# Shaping a nanobody against a hemerythrin-like protein

The target is a hemerythrin-like domain-containing protein from a hydrothermal vent metagenome, possibly one domain of a longer chain. The site is a mostly helical surface with an adjoining loop.

Target sequence: MGNIDKLKQHHIDIKKIAEDMYGHLDEKALSRNATEVRSLMTSVGGKLLVHLSGENSNVYPPLLASEDPAVKATAEKFQKEIEEVKAALASYTGNWPTAASIEGKPAEFIDETKKVFALLTERMAREDKELYTLLPAEDAQPQ

Starting nanobody: QVQLQESGGGLVQAGGSLRLSCAASGNIEIDNARGWYRQAPGKEREFVAAITIDGITVYADSVKGRFTISRDNAKNTVYLQMNSLKPEDTAVYYCASILSRYWGQGTQVTVSS

All structures and binding effects here are computed, not measured. Residues are numbered sequentially along each chain, not by an antibody scheme. Each candidate makes one substitution in the running best, initially the starting nanobody.

## 1. What happens on changing aspartate 54 to serine?

The candidate is a far poorer predicted binder. In the binder's CDR2 loop, Asp54 touches the target's Thr98 and hydrogen bonds to the backbone of Ala99. Serine is shorter and uncharged, so it may not sustain that bond. No reliable pose emerges.

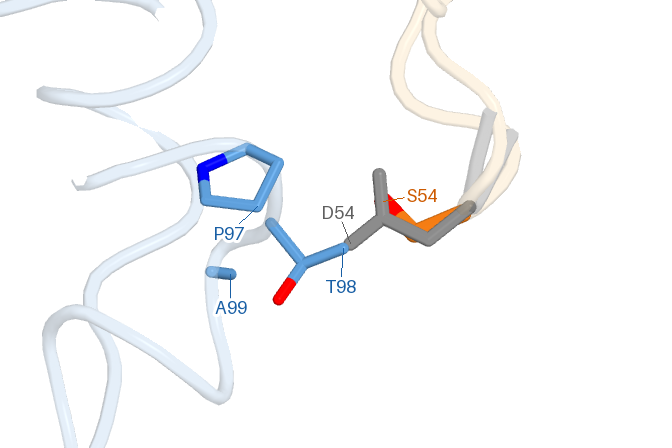
Aspartate 54 to serine, overlaid near the target's Thr98 and Ala99, with the old side chain gray, the new one orange and target residues blue. Here and below, any dashes link polar atoms that lie close in one sampled model; the text counts only contacts that most of the models share.

## 2. How does arginine 101 to serine fare?

It brings a large predicted loss. Arg101, in CDR3, lies against the target's Leu49 and Lys86, close to the lysine's positive charge. Serine removes that like-charge pairing but also most of the side chain, which may matter more. The binder's placement becomes uncertain.

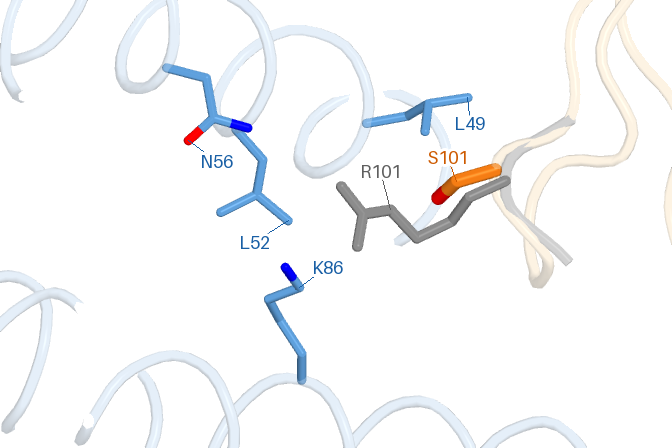
Arginine 101 to serine, overlaid near the target's Leu49 and Lys86.

## 3. What follows from isoleucine 56 to threonine?

This candidate comes out far behind in the prediction. Ile56 of CDR2 rests against the target's Thr35, Arg38 and Ser39. Threonine keeps the branching but is smaller and more polar, and probably covers this patch less well. No dependable complex is modelled.

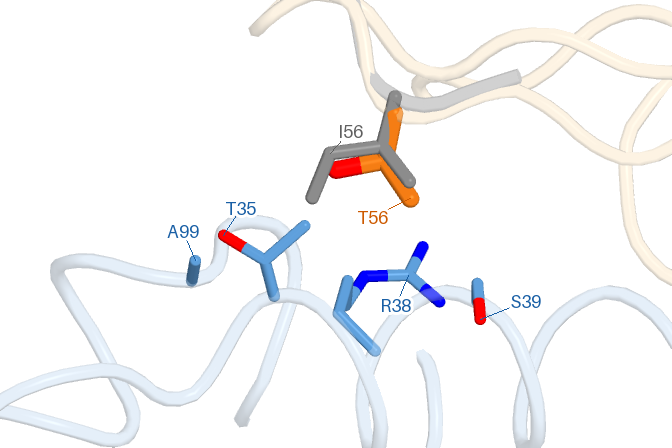
Isoleucine 56 to threonine, overlaid near the target's Thr35, Arg38 and Ser39.

## 4. What does arginine 101 to aspartate do?

The predicted effect is strongly negative. An acid could in principle attract the target's Lys86, but aspartate is short and poorly suited to the hydrophobic Leu49 that arginine also touches. The pose is unresolved, and reversing the charge appears insufficient.

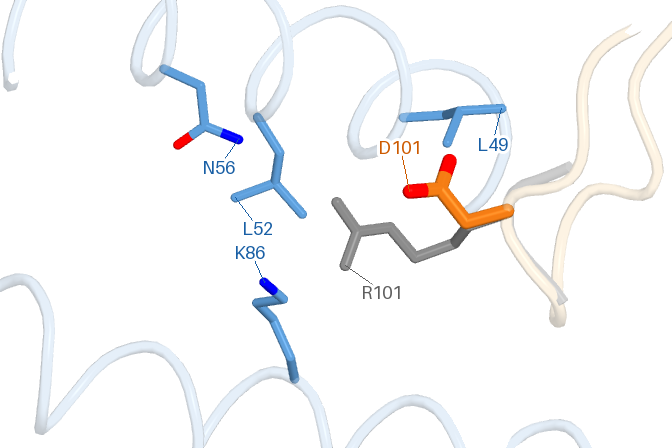
Arginine 101 to aspartate, overlaid near the target's Leu49 and Lys86.

## 5. Where does valine 58 to leucine lead?

The candidate is far inferior by the score. Val58, in CDR2, sits against the target's Ser39 and Thr42. Leucine reaches farther and may crowd this helix, although without a trustworthy pose no clash can be confirmed.

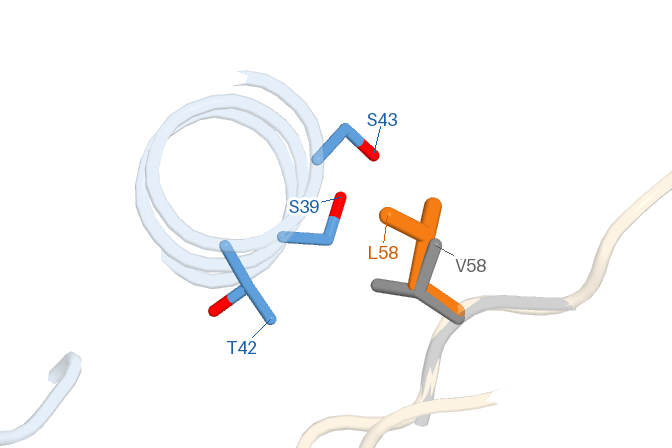
Valine 58 to leucine, overlaid near the target's Ser39 and Thr42.

## 6. What about aspartate 54 to glycine?

It is another large predicted loss, with no settled binding position. Glycine leaves no side chain to meet the target's Thr98 or Ala99 and makes CDR2 more flexible. Together with the serine result, this suggests that aspartate helps secure the binder to the target's loop.

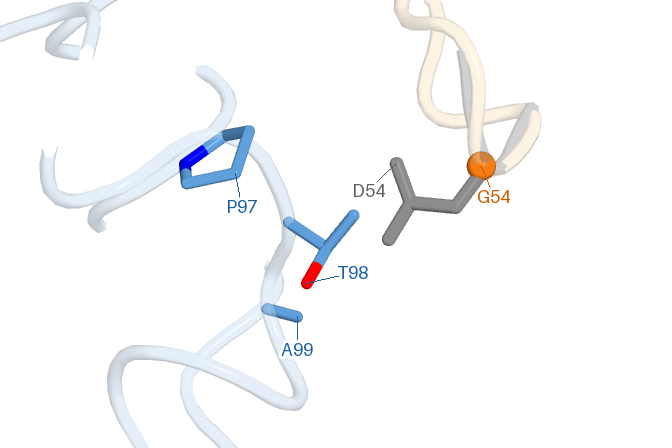
Aspartate 54 to glycine, overlaid near the target's Thr98 and Ala99.

## 7. How does arginine 101 to asparagine compare?

It makes a much poorer predicted binder, and the docking is again uncertain. Like serine and aspartate, asparagine is short and polar. All three probably lack the nonpolar surface that arginine's long stem offers the target's Leu49 and Lys86.

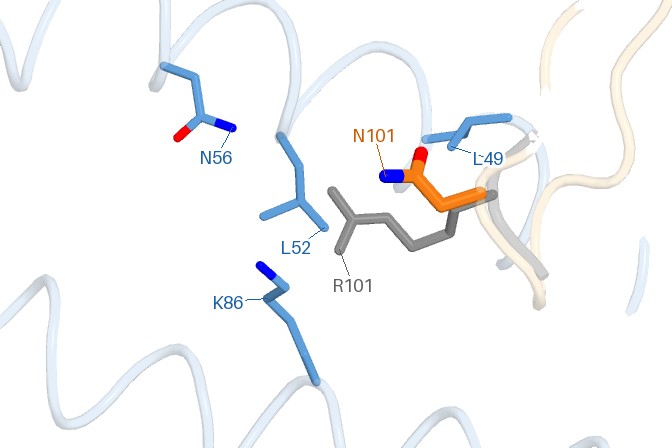
Arginine 101 to asparagine, overlaid near the target's Leu49 and Lys86.

## 8. What comes of leucine 99 to phenylalanine?

The candidate falls far behind in the prediction. Leu99 of CDR3 touches only the target's Thr93. Phenylalanine adds a rigid ring with no polar group, but no convincing pose is found, so the contacts cannot explain the result.

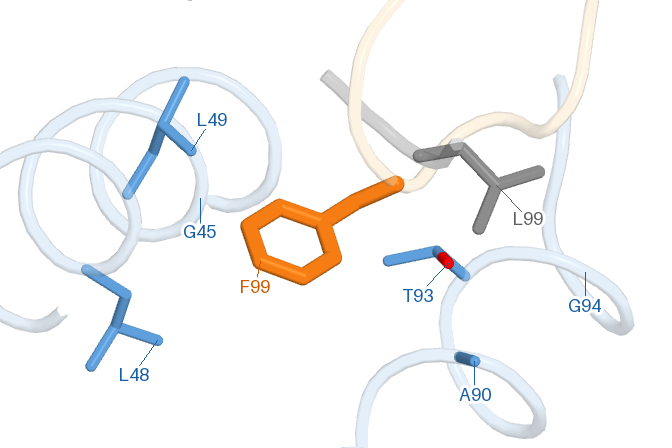
Leucine 99 to phenylalanine, near the target's Gly45 and Thr93.

## 9. What is the effect of asparagine 32 to threonine?

The predicted effect is sharply negative. In CDR1, Asn32 hydrogen bonds to the target's Arg38 and the backbone of Thr93, and touches Pro97. Its amide can donate and accept bonds at separate atoms, a bridge that threonine's lone hydroxyl may not reproduce. The complex cannot be placed reliably.

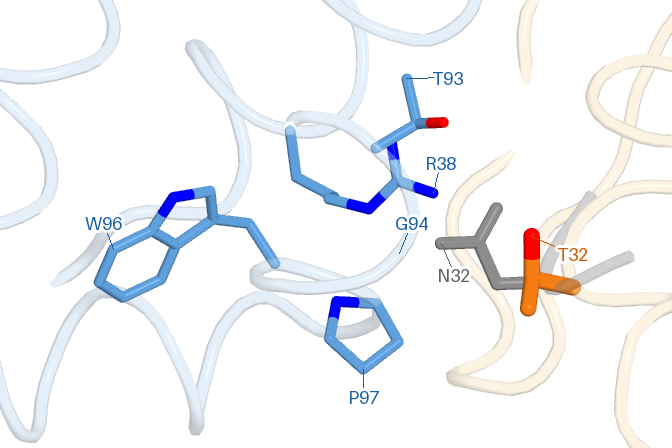
Asparagine 32 to threonine, overlaid near the target's Arg38, Thr93 and Pro97.

## 10. What happens with asparagine 32 to valine?

It is far inferior by the score and yields no credible pose. Valine's side chain cannot hydrogen bond to the target's Arg38 or Thr93. Both branched replacements point to a need for the amide's reach and polarity. The starting nanobody remains the running best.

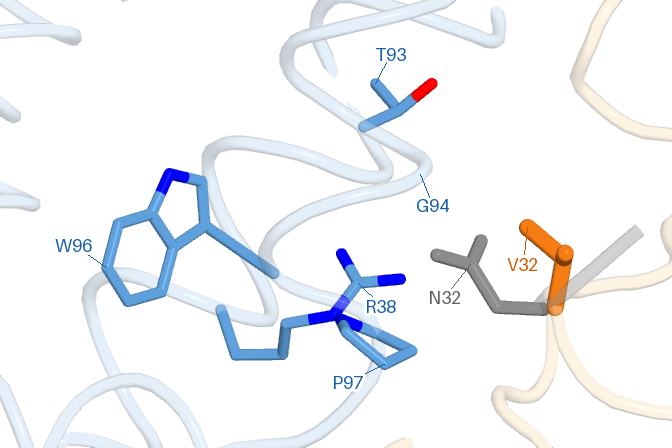
Asparagine 32 to valine, overlaid near the target's Arg38, Thr93 and Pro97.

## 11. How does leucine 99 to tyrosine fare?

This is a better predicted binder and becomes the running best. Tyr99 keeps leucine's contact with the target's Thr93 and adds Gly45. It also hydrogen bonds to Arg38, Thr42 and the backbone of Met41 and Thr42, while the binder's Thr52 gains contact with Thr42. Since phenylalanine lacks only the hydroxyl, that group likely makes the ring useful here.

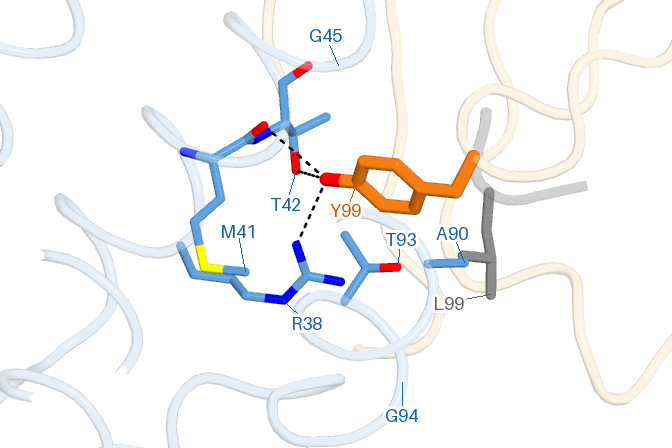
Leucine 99 to tyrosine, near the target's Arg38, Met41, Thr42, Gly45 and Thr93.

## 12. What does isoleucine 53 to alanine do?

It causes a large predicted loss against the Tyr99 design. Ile53, in CDR2, only grazes the target's Pro97 and Thr98, and alanine makes no consistent contact. Yet the pose shifts: the binder's Thr52 leaves the target's Thr42, and its Arg101 leaves Lys86. Such light contacts hardly explain this, so isoleucine may instead support the shape of CDR2.

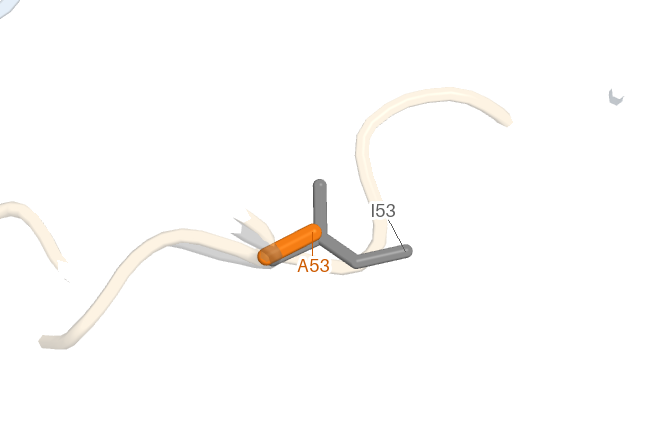
Isoleucine 53 to alanine, with the old binder overlaid on the new pose and no target residue close enough to draw.

## 13. What follows from arginine 101 to tryptophan?

The result is a large predicted gain, and Trp101 joins Tyr99 in the running best. Tryptophan keeps the contacts with the target's Leu49 and Lys86, adds Leu48, Leu52 and Leu89, and hydrogen bonds to the backbone of Lys86. Its broad, neutral ring appears to suit these leucines while removing the like-charge pairing.

Nearby, the binder's Tyr99 trades its backbone bond with the target's Thr42 for one with Gly45 and reaches Leu89. The binder's Asn32 bonds to Arg38, as it does in the starting design, while its Thr52 loses contact with Thr42.

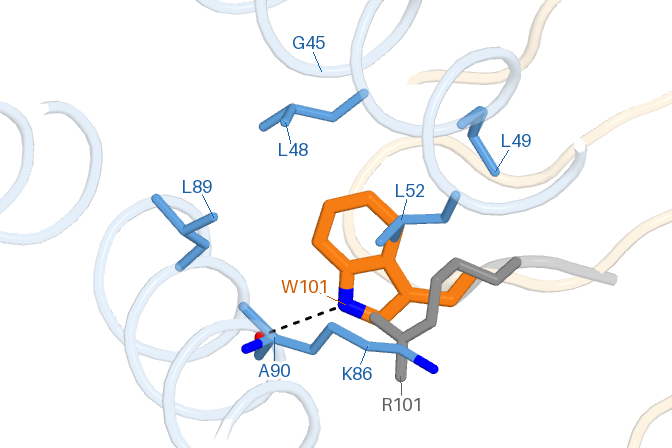
Arginine 101 to tryptophan, near the target's Leu48, Leu49, Leu52, Lys86 and Leu89.

## 14. How does tryptophan 101 to phenylalanine compare?

It comes out behind in the prediction, so Trp101 stays. Phenylalanine still touches the target's Leu49, Leu52, Lys86 and Leu89, but loses Leu48 and the backbone bond to Lys86. The binder's Asn32 picks up contact with Pro97. Tryptophan's larger ring and its NH donor probably account for the difference, though this candidate cannot separate the two.

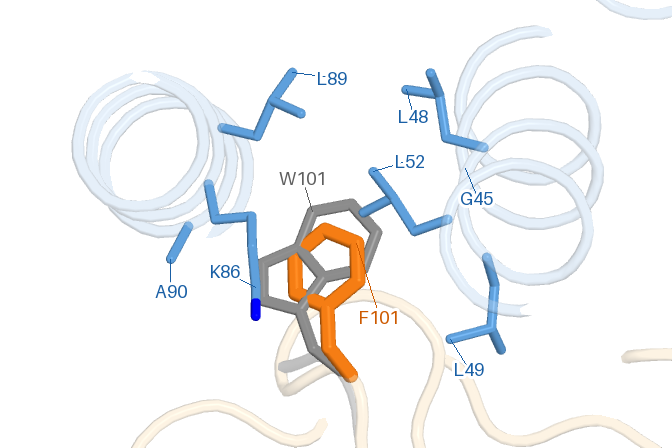
Tryptophan 101 to phenylalanine, near the target's Leu48, Leu49, Leu52, Lys86 and Leu89.

## 15. Where does tyrosine 99 to threonine lead?

The predicted effect is negative, and Tyr99 is kept. Tyrosine bonds to the backbone of the target's Met41 and Gly45 and touches both, along with Leu89 and Thr93. Threonine reaches only Thr93, suggesting that a hydroxyl needs the ring's length to be useful.

The binder also loses the bonds from its Asn32 to Arg38 and from its Trp101 to Lys86. A new bond from its Trp103 to the target's Ser53, and contact between Asn32 and Pro97, apparently do not compensate.

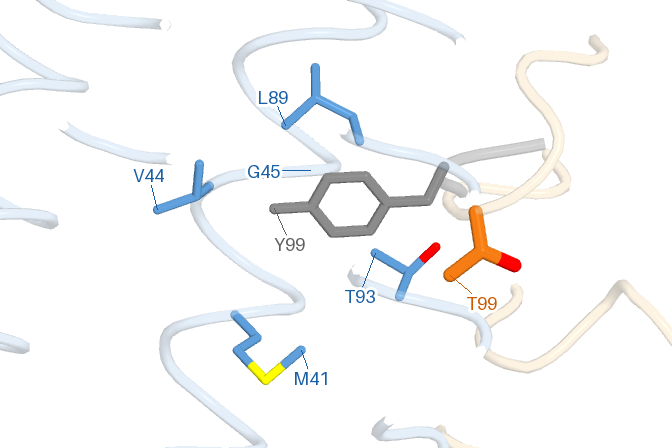
Tyrosine 99 to threonine, near the target's Met41, Gly45, Leu89 and Thr93.

## 16. What is the effect of threonine 52 to serine?

The candidate is a far poorer predicted binder, with no well-defined pose. Thr52 of CDR2 lies against the target's Arg38. Serine lacks just one methyl group, which may support that contact or steady the loop.

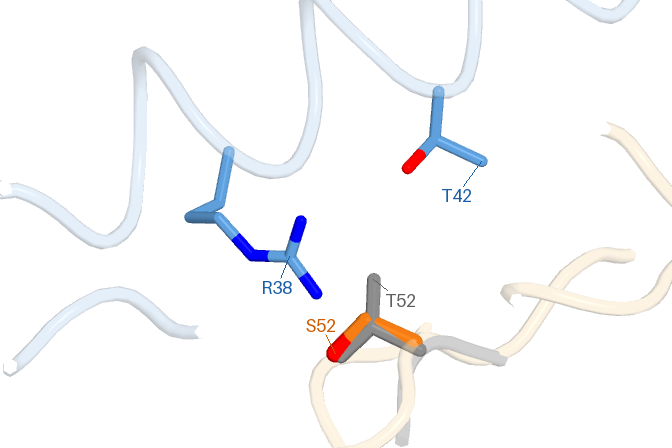
Threonine 52 to serine, overlaid near the target's Arg38 and Thr42.

## 17. What comes of isoleucine 56 to leucine?

It is far inferior by the score, and its placement is unreliable. In the running best, Ile56 touches the target's Thr35 and Arg38. Leucine has the same size but branches farther from the backbone. Alongside the threonine result, this suggests that both shape and hydrophobic bulk matter.

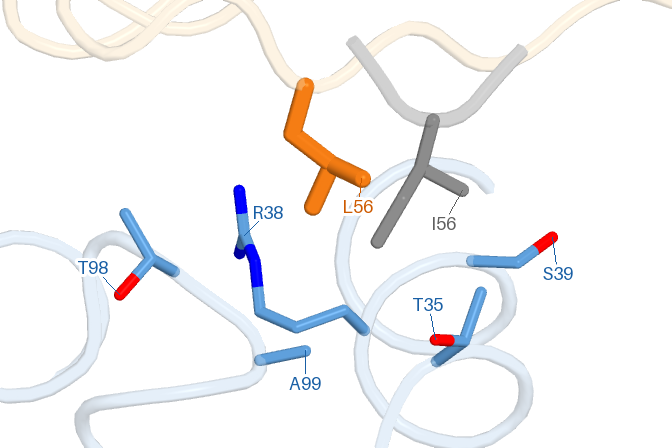
Isoleucine 56 to leucine, near the target's Thr35, Arg38 and Ser39.

## What does this target want from a binder?

The best design overall is candidate 13, which carries leucine 99 to tyrosine and arginine 101 to tryptophan. It is a far better predicted binder than the starting nanobody, with a confidently modelled interface.

Final nanobody: QVQLQESGGGLVQAGGSLRLSCAASGNIEIDNARGWYRQAPGKEREFVAAITIDGITVYADSVKGRFTISRDNAKNTVYLQMNSLKPEDTAVYYCASIYSWYWGQGTQVTVSS

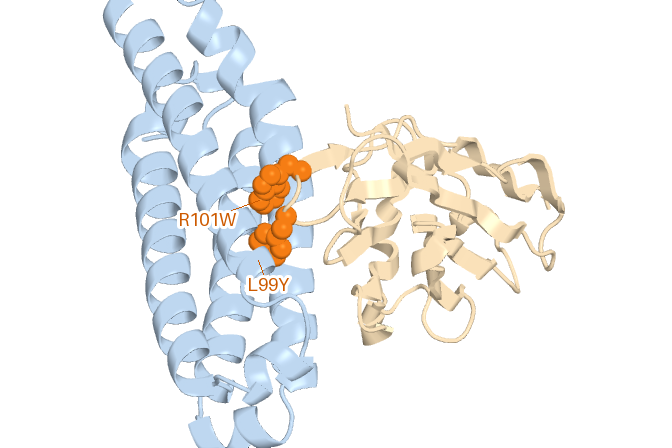
The whole final complex, with the target pale blue, the binder pale orange and side chains that differ from the start as orange spheres.

The predictions favor two large aromatics in CDR3 that can also hydrogen bond. Trp101 covers the target's leucine cluster and bonds to the backbone of Lys86, while Tyr99 reaches the backbone of Met41 and Gly45. They disfavor short polar residues at 101, threonine at 99 and phenylalanine at either.

In CDR1 and CDR2, the predictions favor keeping Asn32's amide for the target's Arg38 and Thr93, and Asp54's acid for the backbone of Ala99. They also favor the branched Thr52, Ile53, Ile56 and Val58, where even conservative substitutions bring large predicted losses and light contact is no sign that a residue is dispensable.

The binder's Ile98 and framework residues Tyr37, Glu44 and Trp103 complete the modelled interface around the target's Gly45, Gly46, Leu49 and Val50, with Glu44 bonding to His10. These binder positions are never varied, so their preferences remain untested.